Fitting a nanobody to a EutP/PduV family GTP-binding protein

The site on this target, a EutP/PduV family GTP-binding protein from Enterococcaceae, poses a problem of mixed chemistry. Its strands and helices present hydrophobic side chains among glutamines and charged residues of both signs. A binder has to cover the greasy surface while leaving the polar groups either in water or paired with suitable partners.

The target sequence is: MKKRILIVGPNQKHNILIAEAIEHTNRPIRKVANISYTDETIIVPSAYLESPWMHKHIISLQQNASKVLFLVPIPSSKKTYPPNFAHVLRVPVIGVAIYETKENRIAQQQMAKKILEEIGCTTQQVFLDLDNEEIRVFAEKIR

The starting nanobody sequence is: QVQLVESGGGLVQPGRSLRLSCAASGYTDGFDLMAWYRQAPGKQRELVASINFVDSADYADSVKGRFTISRDNGKNTVYLQMNSLKPEDTAVYYCNVVSPDYWGQGTQVTVSS

Folding the sequences together gives this model.
């Protein structure tokens, strides 16, 4: 059985957008409060990052995944991941910085790199605009 | 195991142009954010320009409109076209691949009358 891609992030709209791109279908993914399984993805509700109690559930879910995406909106006004959270996972973790605006890009890139390093994503980092073409190309490469 | 080799630096007069090249050898994973940094004497290394895996480029305000980052069709060579050079652009210029973090040896650019 092919293992799924686990999607984690503090912005549920981003989580769903990335998952829809990976699914290779036109069928929208419903926004639900629980962990969602699609054919290719496991989507963690963004609220799970807000509770330290729920972090252990994220760690447990990796057993069903071939890789994990840690999505990070940029700019970020608060810390949402525990430090070095990527290091507690045993499958490959890809840190994905998602820019929400075109302004101050050099400063945002430096911020993104620092945040990804703090959460433990040092070996695979991806920097995307919140743009359908960039998201599509990314999804094709990781599938 | 990426190796980066910069070239194209030199001594030029203000207002002139230089084109820097960065040849990458070894593996890239197809998501590379490639960048040019520079470091002037006594200053911190600063990000000048970057180009992502879909050729979207970003620039420091100090070089916008004067510098252009680009990548060849094979994506193994990144260029920095530097126009309207100023004495303030004098620095060692470094090529960088962000993930994993690889650096070239640097190439000196000196803008002086």
């Amino acid at each position: 059985m092919k293992k799924r891609i686990l999607i984690v992030g503090p912005n549920q709209k981003h989580n769903i957008l990335i998952a829809e791109a990976i699914e290779h279908t036109n069928r929208p993914i419903r926004k639900v409060a629980n962990i969602s399984y699609t054919d290719e993805t496991i989507i963690v509700p963004s609220a799970y990052l807000e509770s330290p109690w729920m972090h252990k559930h994220i760690i447990s879910l990796q057993q069903n995944a071939s890789k994990v995406l840690f999505l990070v909106p940029i700019p970020s006004s608060k810390k949402t991941y525990p430090p070095n959270f990527a290091h507690v996972l045993r499958v490959p973790v890809i840190g994905v910085a998602i820019y929400e605006t075109k302004e101050n890009r050099i400063a945002q890139q430096q911020m993104a790199k620092k945040i990804l390093e703090e959460i433990g994503c040092t070996t695979q980092q991806v920097f995307l605009d919140l743009d359908n073409e960039e998201i599509r190309v990314f999804a094709e490469k990781i599938r | 195991q990426v190796q980066l080799v910069e070239s194209g630096g030199g001594l030029v007069q203000p207002g002139r142009s230089l084109r820097l090249s960065c040849a990458a050898s070894g593996y890239t994973d197809g998501f590379d954010l490639m960048a040019w940094y520079r470091q002037a004497p006594g200053k911190q290394r600063e990000l000048v320009a970057s180009i992502n895996f879909v050729d979207s480029a970003d620039y420091a305000d100090s070089v916008k409109g004067r510098f252009t980052i680009s990548r060849d069709n094979g994506k193994n060579t990144v260029y920095l076209q530097m126009n309207s050079l100023k004495p303030e652009d004098t620095a060692v210029y470094y090529c960088n691949v962000v993930s994993p973090d690889y650096w070239g040896q640097g190439t000196q650019v000196t803008v002086s009358s």

Every structure and effect described here is a prediction, and none rests on a binding measurement. Residues are numbered sequentially along each chain, without an antibody numbering scheme. All mutations are in the binder, within its three binding loops, CDR1 to CDR3. Each variant is compared with the parent sequence, meaning the best design up to that point.

1. The first mutation is L to F at position 33, in CDR1, where the leucine rests against target Q109 and F127. The variant ranks worse and is set aside. The phenylalanine keeps target F127 but loses Q109, and binder V98 loses its contact with target K113. A rigid ring may fit this space less well than leucine does, disturbing its neighbours.

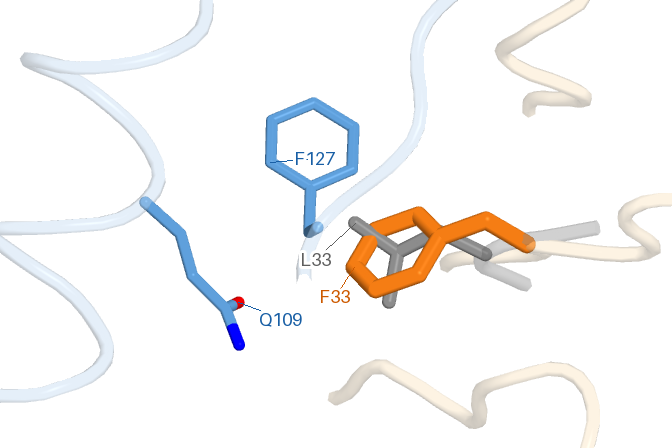
L to F at position 33 is shown beside target Q109 and F127, with the old side chain gray, the new one orange and target residues blue. Each close-up shows one of several predicted models, with close polar atoms joined by dashes; the discussion ignores those that don't recur across predictions.

2. In CDR2, S to D at position 56 replaces a serine that only grazes target D129 and E134. This mutation is predicted to be damaging, so serine stays. The aspartate forms a salt bridge with target K102 but also lies near the negative charges of D129 and E134. Repulsion plausibly outweighs the new pairing.

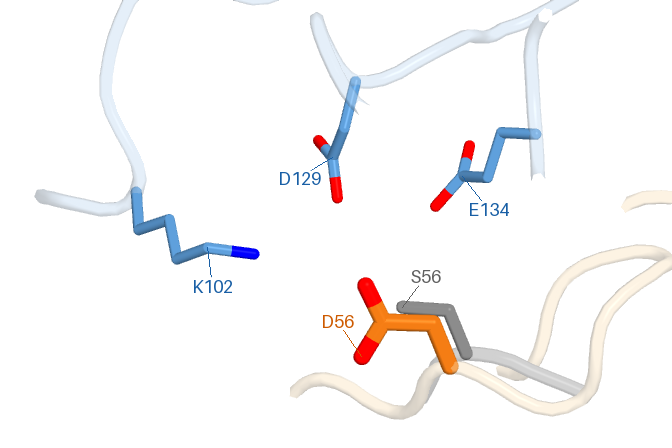
S to D at position 56 is shown with target K102, D129 and E134.

3. The mutation F to L at position 31 alters a CDR1 residue that lies against target V126, F138, K141 and I142. The variant is predicted to bind better and becomes the parent sequence. Leucine gives up target I142 and keeps the other contacts. The smaller, more flexible side chain may settle more easily into this largely hydrophobic patch, although the contacts alone do not explain the gain.

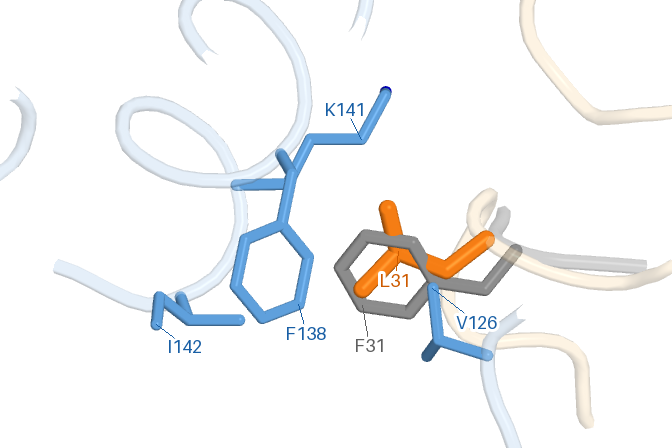
F to L at position 31 is shown with target V126, F138, K141 and I142.

4. This variant combines V to A at position 54, V to M at position 98 and P to K at position 100. In the parent sequence, V54 touches target E134 and V137, while in CDR3, V98 meets target K113 and F127 and P100 meets target T123. The combination ranks about the same and is not kept. Alanine retains target E134, methionine touches target Q109 and makes a backbone hydrogen bond to K113, and lysine makes little contact. Binder N52 and S56 gain hydrogen bonds while binder L33 and L47 lose target Q109, so gains and losses may cancel.

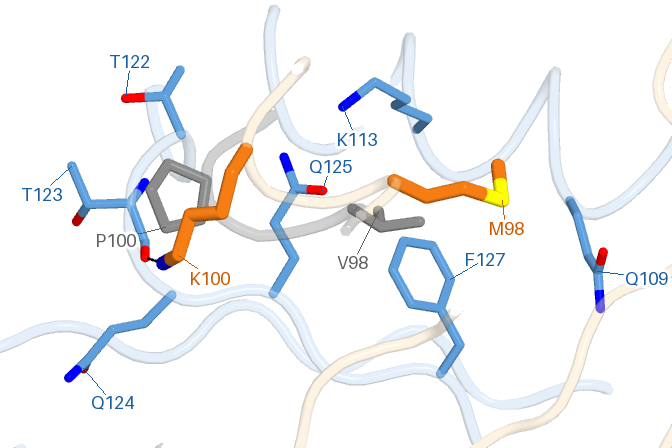
V to M at position 98 and P to K at position 100 are shown with target residues including Q109, K113, T123 and F127.

5. Next comes V to F at position 98 alone, replacing the valine that contacts target K113 and F127. The mutation is expected to enhance affinity and is carried forward. Phenylalanine keeps both partners and also reaches target Q109. Elsewhere, binder D58 gains a hydrogen bond to that glutamine, while binder L47 loses touch with it. The broad ring probably fills more of the space between the target's helix and strand, where a lysine's hydrocarbon stem and an aromatic ring offer good packing.

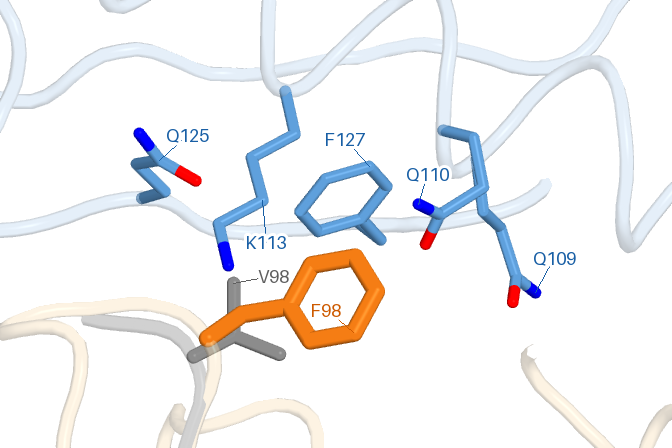
V to F at position 98 is shown with target Q109, Q110, K113, Q125 and F127.

6. With S to R at position 56, a long, positive side chain replaces a serine that just brushes target E134. The variant is predicted to bind much more weakly and is dropped. Arginine forms salt bridges with target D129 and E134, but it also approaches the positive target R105, and binder P100 and D101 lose packing contacts. Repulsion and the cost of taking charges out of water may contribute, though that balance could depend on the surrounding sequence.

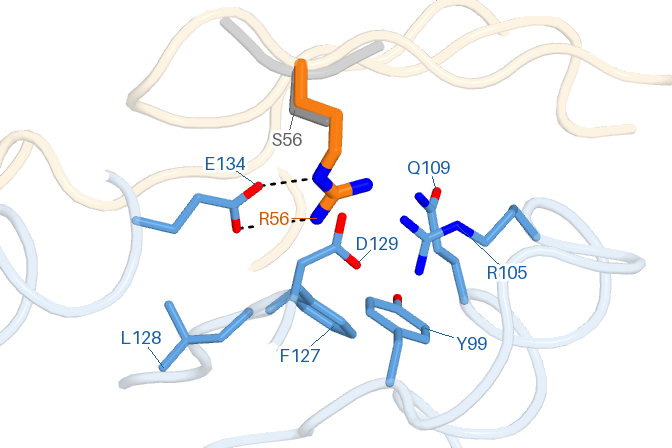
S to R at position 56 is shown with target residues including R105, D129 and E134.

7. Here L to F at position 33 joins D to G at position 55 and S to R at position 56. The leucine contacts target Q109 and F127, the aspartate has no lasting partner, and the serine skims target E134. The variant ranks far worse, leaving the parent sequence unchanged. The modelled nanobody docks differently, with F33 against target P82, P83, F85 and V88, R56 against target H87, and G55 still unengaged. The mutations at 33 and 56 each ranked poorly alone, so the move probably reflects a spoiled fit at the original site.

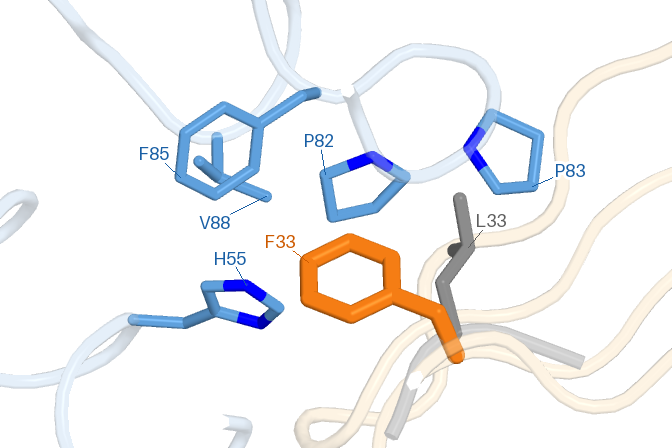
L to F at position 33 is shown near target H55, P82, P83, F85 and V88, with the parent binder laid onto the variant's pose.

8. On its own, V to A at position 54 trims the CDR2 side chain that touches target E134 and V137. The mutation is predicted to be tolerated, with no clear gain, and is not adopted. Alanine keeps target E134 and loses V137, which suggests that the latter contact is worth little here.

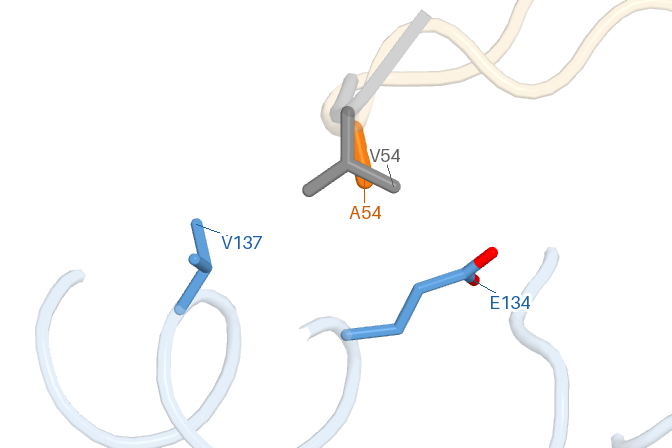
V to A at position 54 is shown with target E134 and V137.

9. This variant carries V to A at position 54, S to R at position 56 and P to R at position 100. The valine lies against target E134 and V137, the serine lightly touches E134, and the proline rests on target T123. The ranking is essentially unchanged, and the parent sequence stays. Binder A54 keeps target E134, R56 again bridges to target D129 and E134 near R105, and R100 only grazes target K113. Binder F98 gains a backbone hydrogen bond to that lysine. The accompanying mutations appear to offset the large penalty of R56 alone, though the contacts do not establish how.

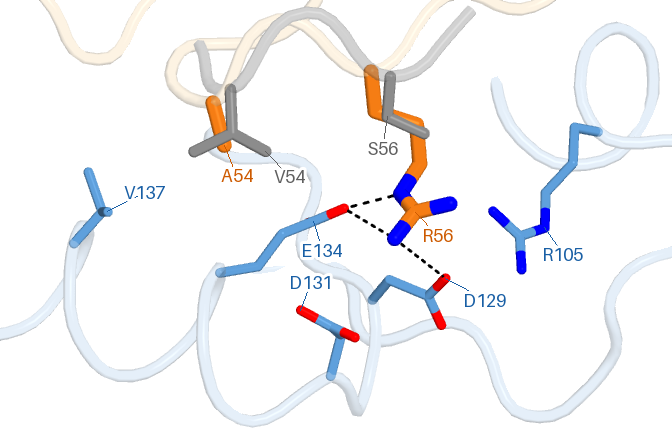
S to R at position 56 and V to A at position 54 are shown with target R105, D129, D131, E134 and V137.

10. Now V to A at position 54 and P to R at position 100 accompany D to E at position 58, in CDR2. The valine touches target E134 and V137, the proline touches target T123, and the aspartate has a salt bridge to target R105 and a hydrogen bond to Q109. The variant is predicted to bind more tightly, and all three mutations enter the parent sequence. Glutamate keeps the salt bridge and trades the hydrogen bond for packing against target I106. Arginine hydrogen-bonds to the backbone of target T123, and alanine stays on target E134. Binder S56 and F98 gain hydrogen bonds, while binder S99 loses its bond to the target backbone. Glutamate's longer reach and arginine's new bond may both help, but neither is tested alone.

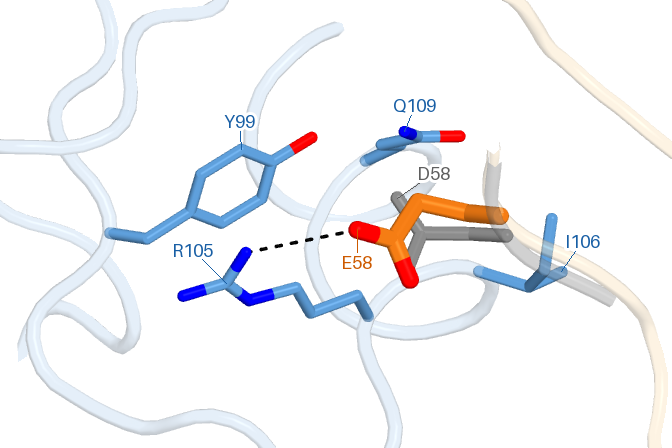
D to E at position 58 is shown with target Y99, R105, I106 and Q109.

11. The next set is G to R at position 30, L to Y at position 31 and F to I at position 98. The glycine hardly reaches target K141, the leucine contacts target V126, F138 and K141, and the phenylalanine spans target Q109, K113 and F127. Together they are predicted to be severely damaging, and none is kept. Arginine adds no firm contact. Tyrosine leaves target F138, reaches I94 and I142, and hydrogen-bonds to target Q124, which loses its bond to binder D29. Isoleucine loses target Q109 and the backbone bond to K113. A ring at 31 and a branched residue at 98 both run against earlier gains, so either could contribute.

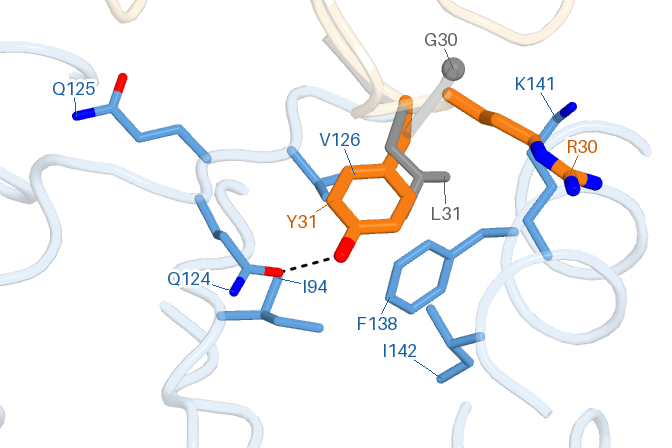
L to Y at position 31 and G to R at position 30 are shown with target residues including I94, Q124, V126, F138 and K141.

12. The mutation L to Y at position 33 again replaces the leucine lying against target Q109 and F127. It is expected to reduce affinity sharply, so leucine remains. Tyrosine keeps both contacts and even hydrogen-bonds to target Q109. However, binder N52 loses its bond to the backbone of target F127, and binder E58 loses target I106. As with phenylalanine, a ring here seems to fit only at the expense of other interactions.

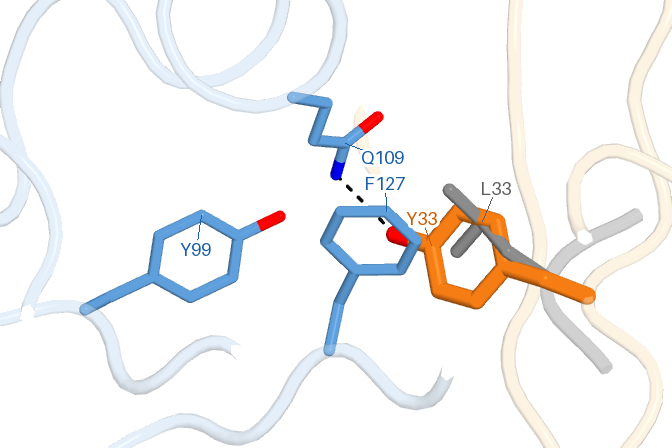
L to Y at position 33 is shown with target Y99, Q109 and F127.

13. This variant brings together D to L at position 32, F to D at position 53 and E to V at position 58. The aspartate skims target Q125, the phenylalanine covers target V126, L128, E134, V137, F138 and K141, and the glutamate pairs with target R105 and touches I106. It ranks far worse and is discarded. No reliable binding arrangement emerges, so new contacts cannot be assigned. Placing a charge against a hydrophobic patch and removing a salt bridge are both plausible causes.

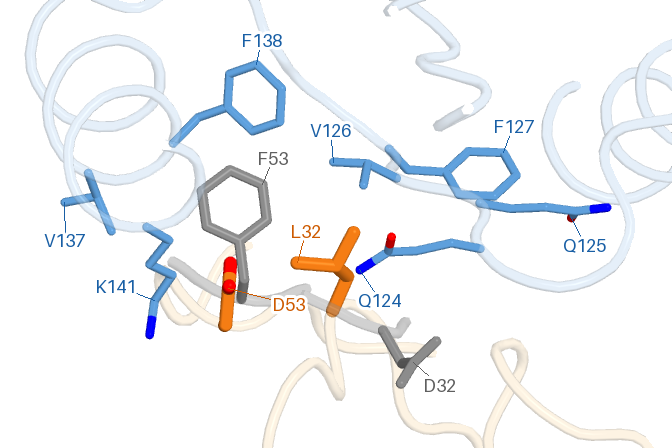
F to D at position 53 and D to L at position 32 are shown near target residues including Q125, V126, V137 and F138, with the variant laid onto the parent's pose.

14. A single mutation, F to V at position 53, shrinks the CDR2 residue that covers target V126, L128, E134, V137, F138 and K141. It is predicted to be tolerated, ranking about level, and is not carried forward. Valine touches only target K141. Binder L31 exchanges target V126 for I142, and binder A54 picks up target V137. These adjustments may compensate, or the ring may contribute less than its broad contact suggests.

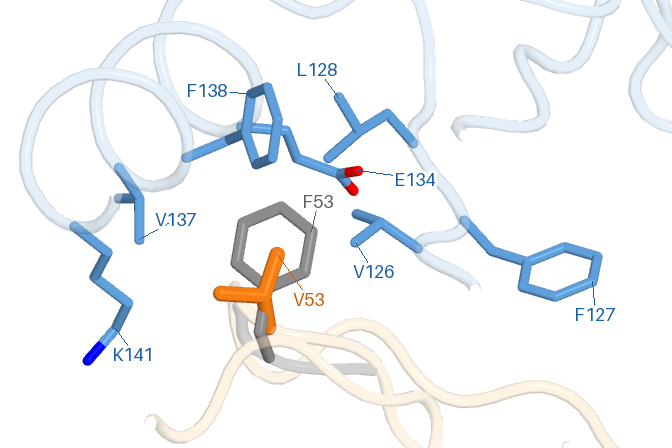
F to V at position 53 is shown with target residues including V126, L128, V137, F138 and K141.

15. Here L to F at position 31 comes with N to G at position 52 and Y to F at position 59. The leucine meets target V126, F138 and K141, the asparagine hydrogen-bonds to target E134 and the backbone of F127, and the tyrosine grazes target I106. The variant is predicted to bind far worse and is set aside. Binder F31 regains target I142, F59 remains peripheral, G52 has no stable contact, and D29 loses its bond to target Q124. Losing the asparagine's bonds is a likely cost, but it cannot be separated from the other mutations, including the return of the less favoured ring at 31.

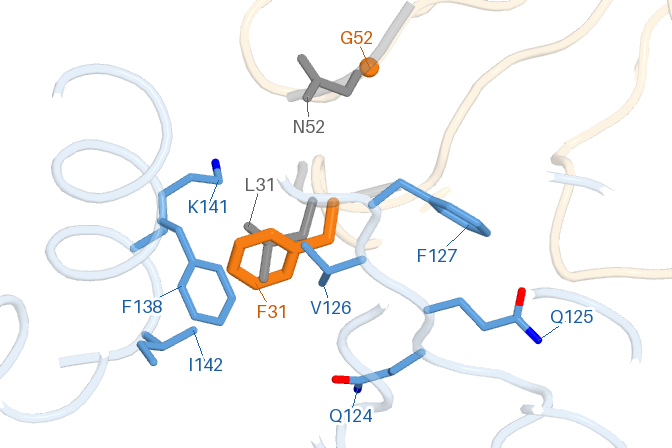
L to F at position 31 and N to G at position 52 are shown with target residues including Q124, V126, F127, F138 and I142.

16. The mutation F to Y at position 98 adds a hydroxyl to the ring that lies against target Q109, K113 and F127. The variant ranks worse, and phenylalanine is retained. Tyrosine preserves the contacts and adds a hydrogen bond to the backbone of target Q109, so the contacts do not account for the decline. The new bond may fail to repay the cost of stripping water from the hydroxyl.

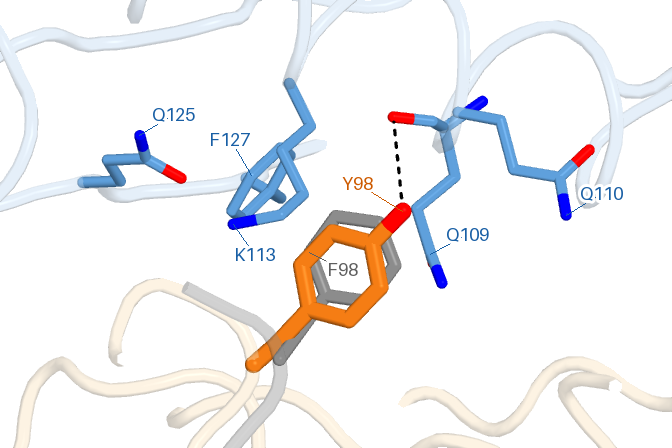
F to Y at position 98 is shown with target Q109, Q110, K113, Q125 and F127.

17. In CDR2, S to N at position 50 enlarges a residue that hydrogen-bonds to target Q109. The mutation is expected to reduce affinity and is not kept. Asparagine bonds to the same glutamine, but binder L33 loses target Q109 and binder L47, in the framework, loses target Q110. The extra bulk probably loosens the packing around it.

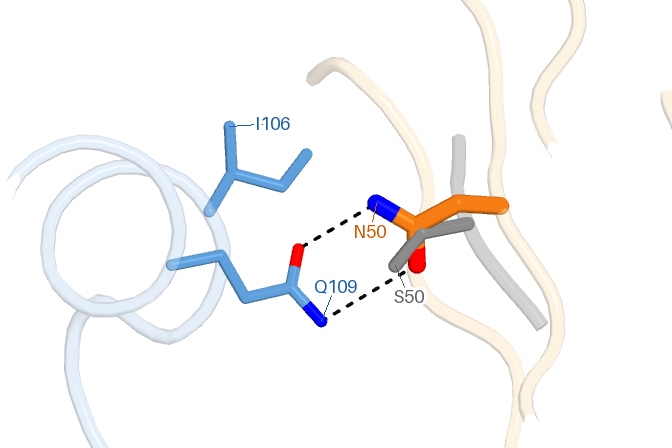
S to N at position 50 is shown with target I106 and Q109.

18. This variant combines L to V at position 33, S to Y at position 50 and N to Q at position 52. The leucine contacts target Q109 and F127, the serine bonds to target Q109, and the asparagine bonds to target E134 and the backbone of F127. It is predicted to bind much more weakly and is dropped. The nanobody cannot be placed on the target with any certainty. Resizing these residues together may disrupt both packing and hydrogen-bond geometry, but no single mutation can be blamed.

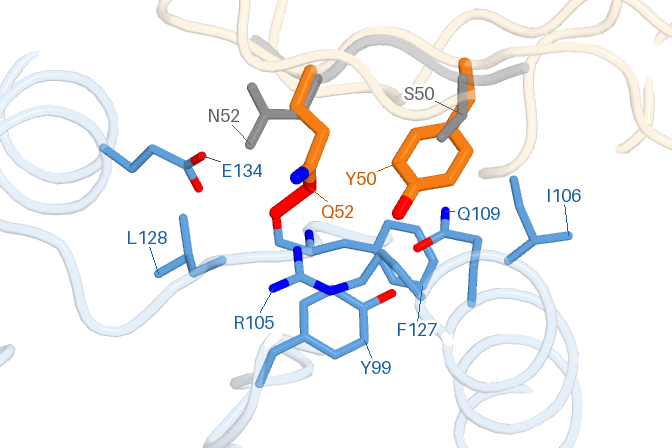
N to Q at position 52 and S to Y at position 50 are shown near target residues including I106, Q109, F127 and E134, with the variant laid onto the parent's pose.

The best design overall is variant 10, which ranks far better than the starting nanobody and has a confidently predicted interface. It carries F to L at position 31, V to A at position 54, D to E at position 58, V to F at position 98 and P to R at position 100.

Its sequence is: QVQLVESGGGLVQPGRSLRLSCAASGYTDGLDLMAWYRQAPGKQRELVASINFADSAEYADSVKGRFTISRDNGKNTVYLQMNSLKPEDTAVYYCNVFSRDYWGQGTQVTVSS

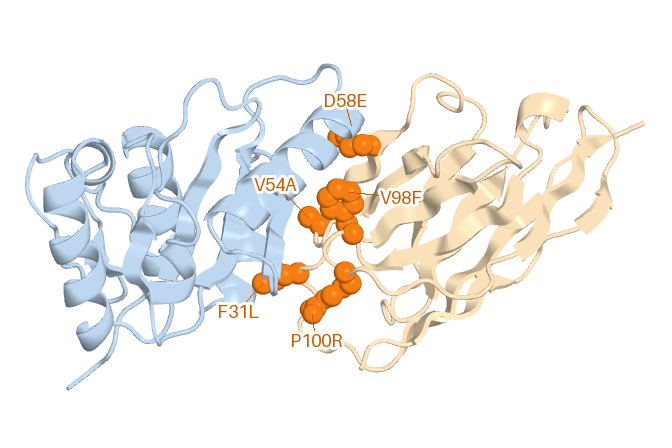
The whole final complex is shown with the target pale blue, the binder pale orange and the side chains that differ from the start as orange spheres.

For this target, the predictions favour hydrophobic side chains sized to each position. Leucine at binder position 31 suits target V126, F138 and K141, leucine at 33 suits target Q109 and F127, and phenylalanine at 98 spans target Q109, K113 and F127. Position 53 accepts phenylalanine or valine, and position 54 valine or alanine.

Around this packing, the favoured design keeps compact hydrogen-bonding residues: serine at 50 for target Q109, asparagine at 52 for target E134 and the F127 backbone, and serine at 56 beside target E134. An acidic residue at 58 pairs with target R105, and arginine at 100 reaches the backbone of target T123. The evidence for positions 52, 58 and 100 comes only from combined mutations.

The predictions argue against aromatic rings at 31 and 33, tyrosine at 98 and larger residues at 50. They also disfavour a charge at 56, although arginine is tolerated there in one combination. An added hydrogen bond or salt bridge is not enough to improve predicted binding at this site, and has to be weighed against nearby like charges and the contacts it displaces.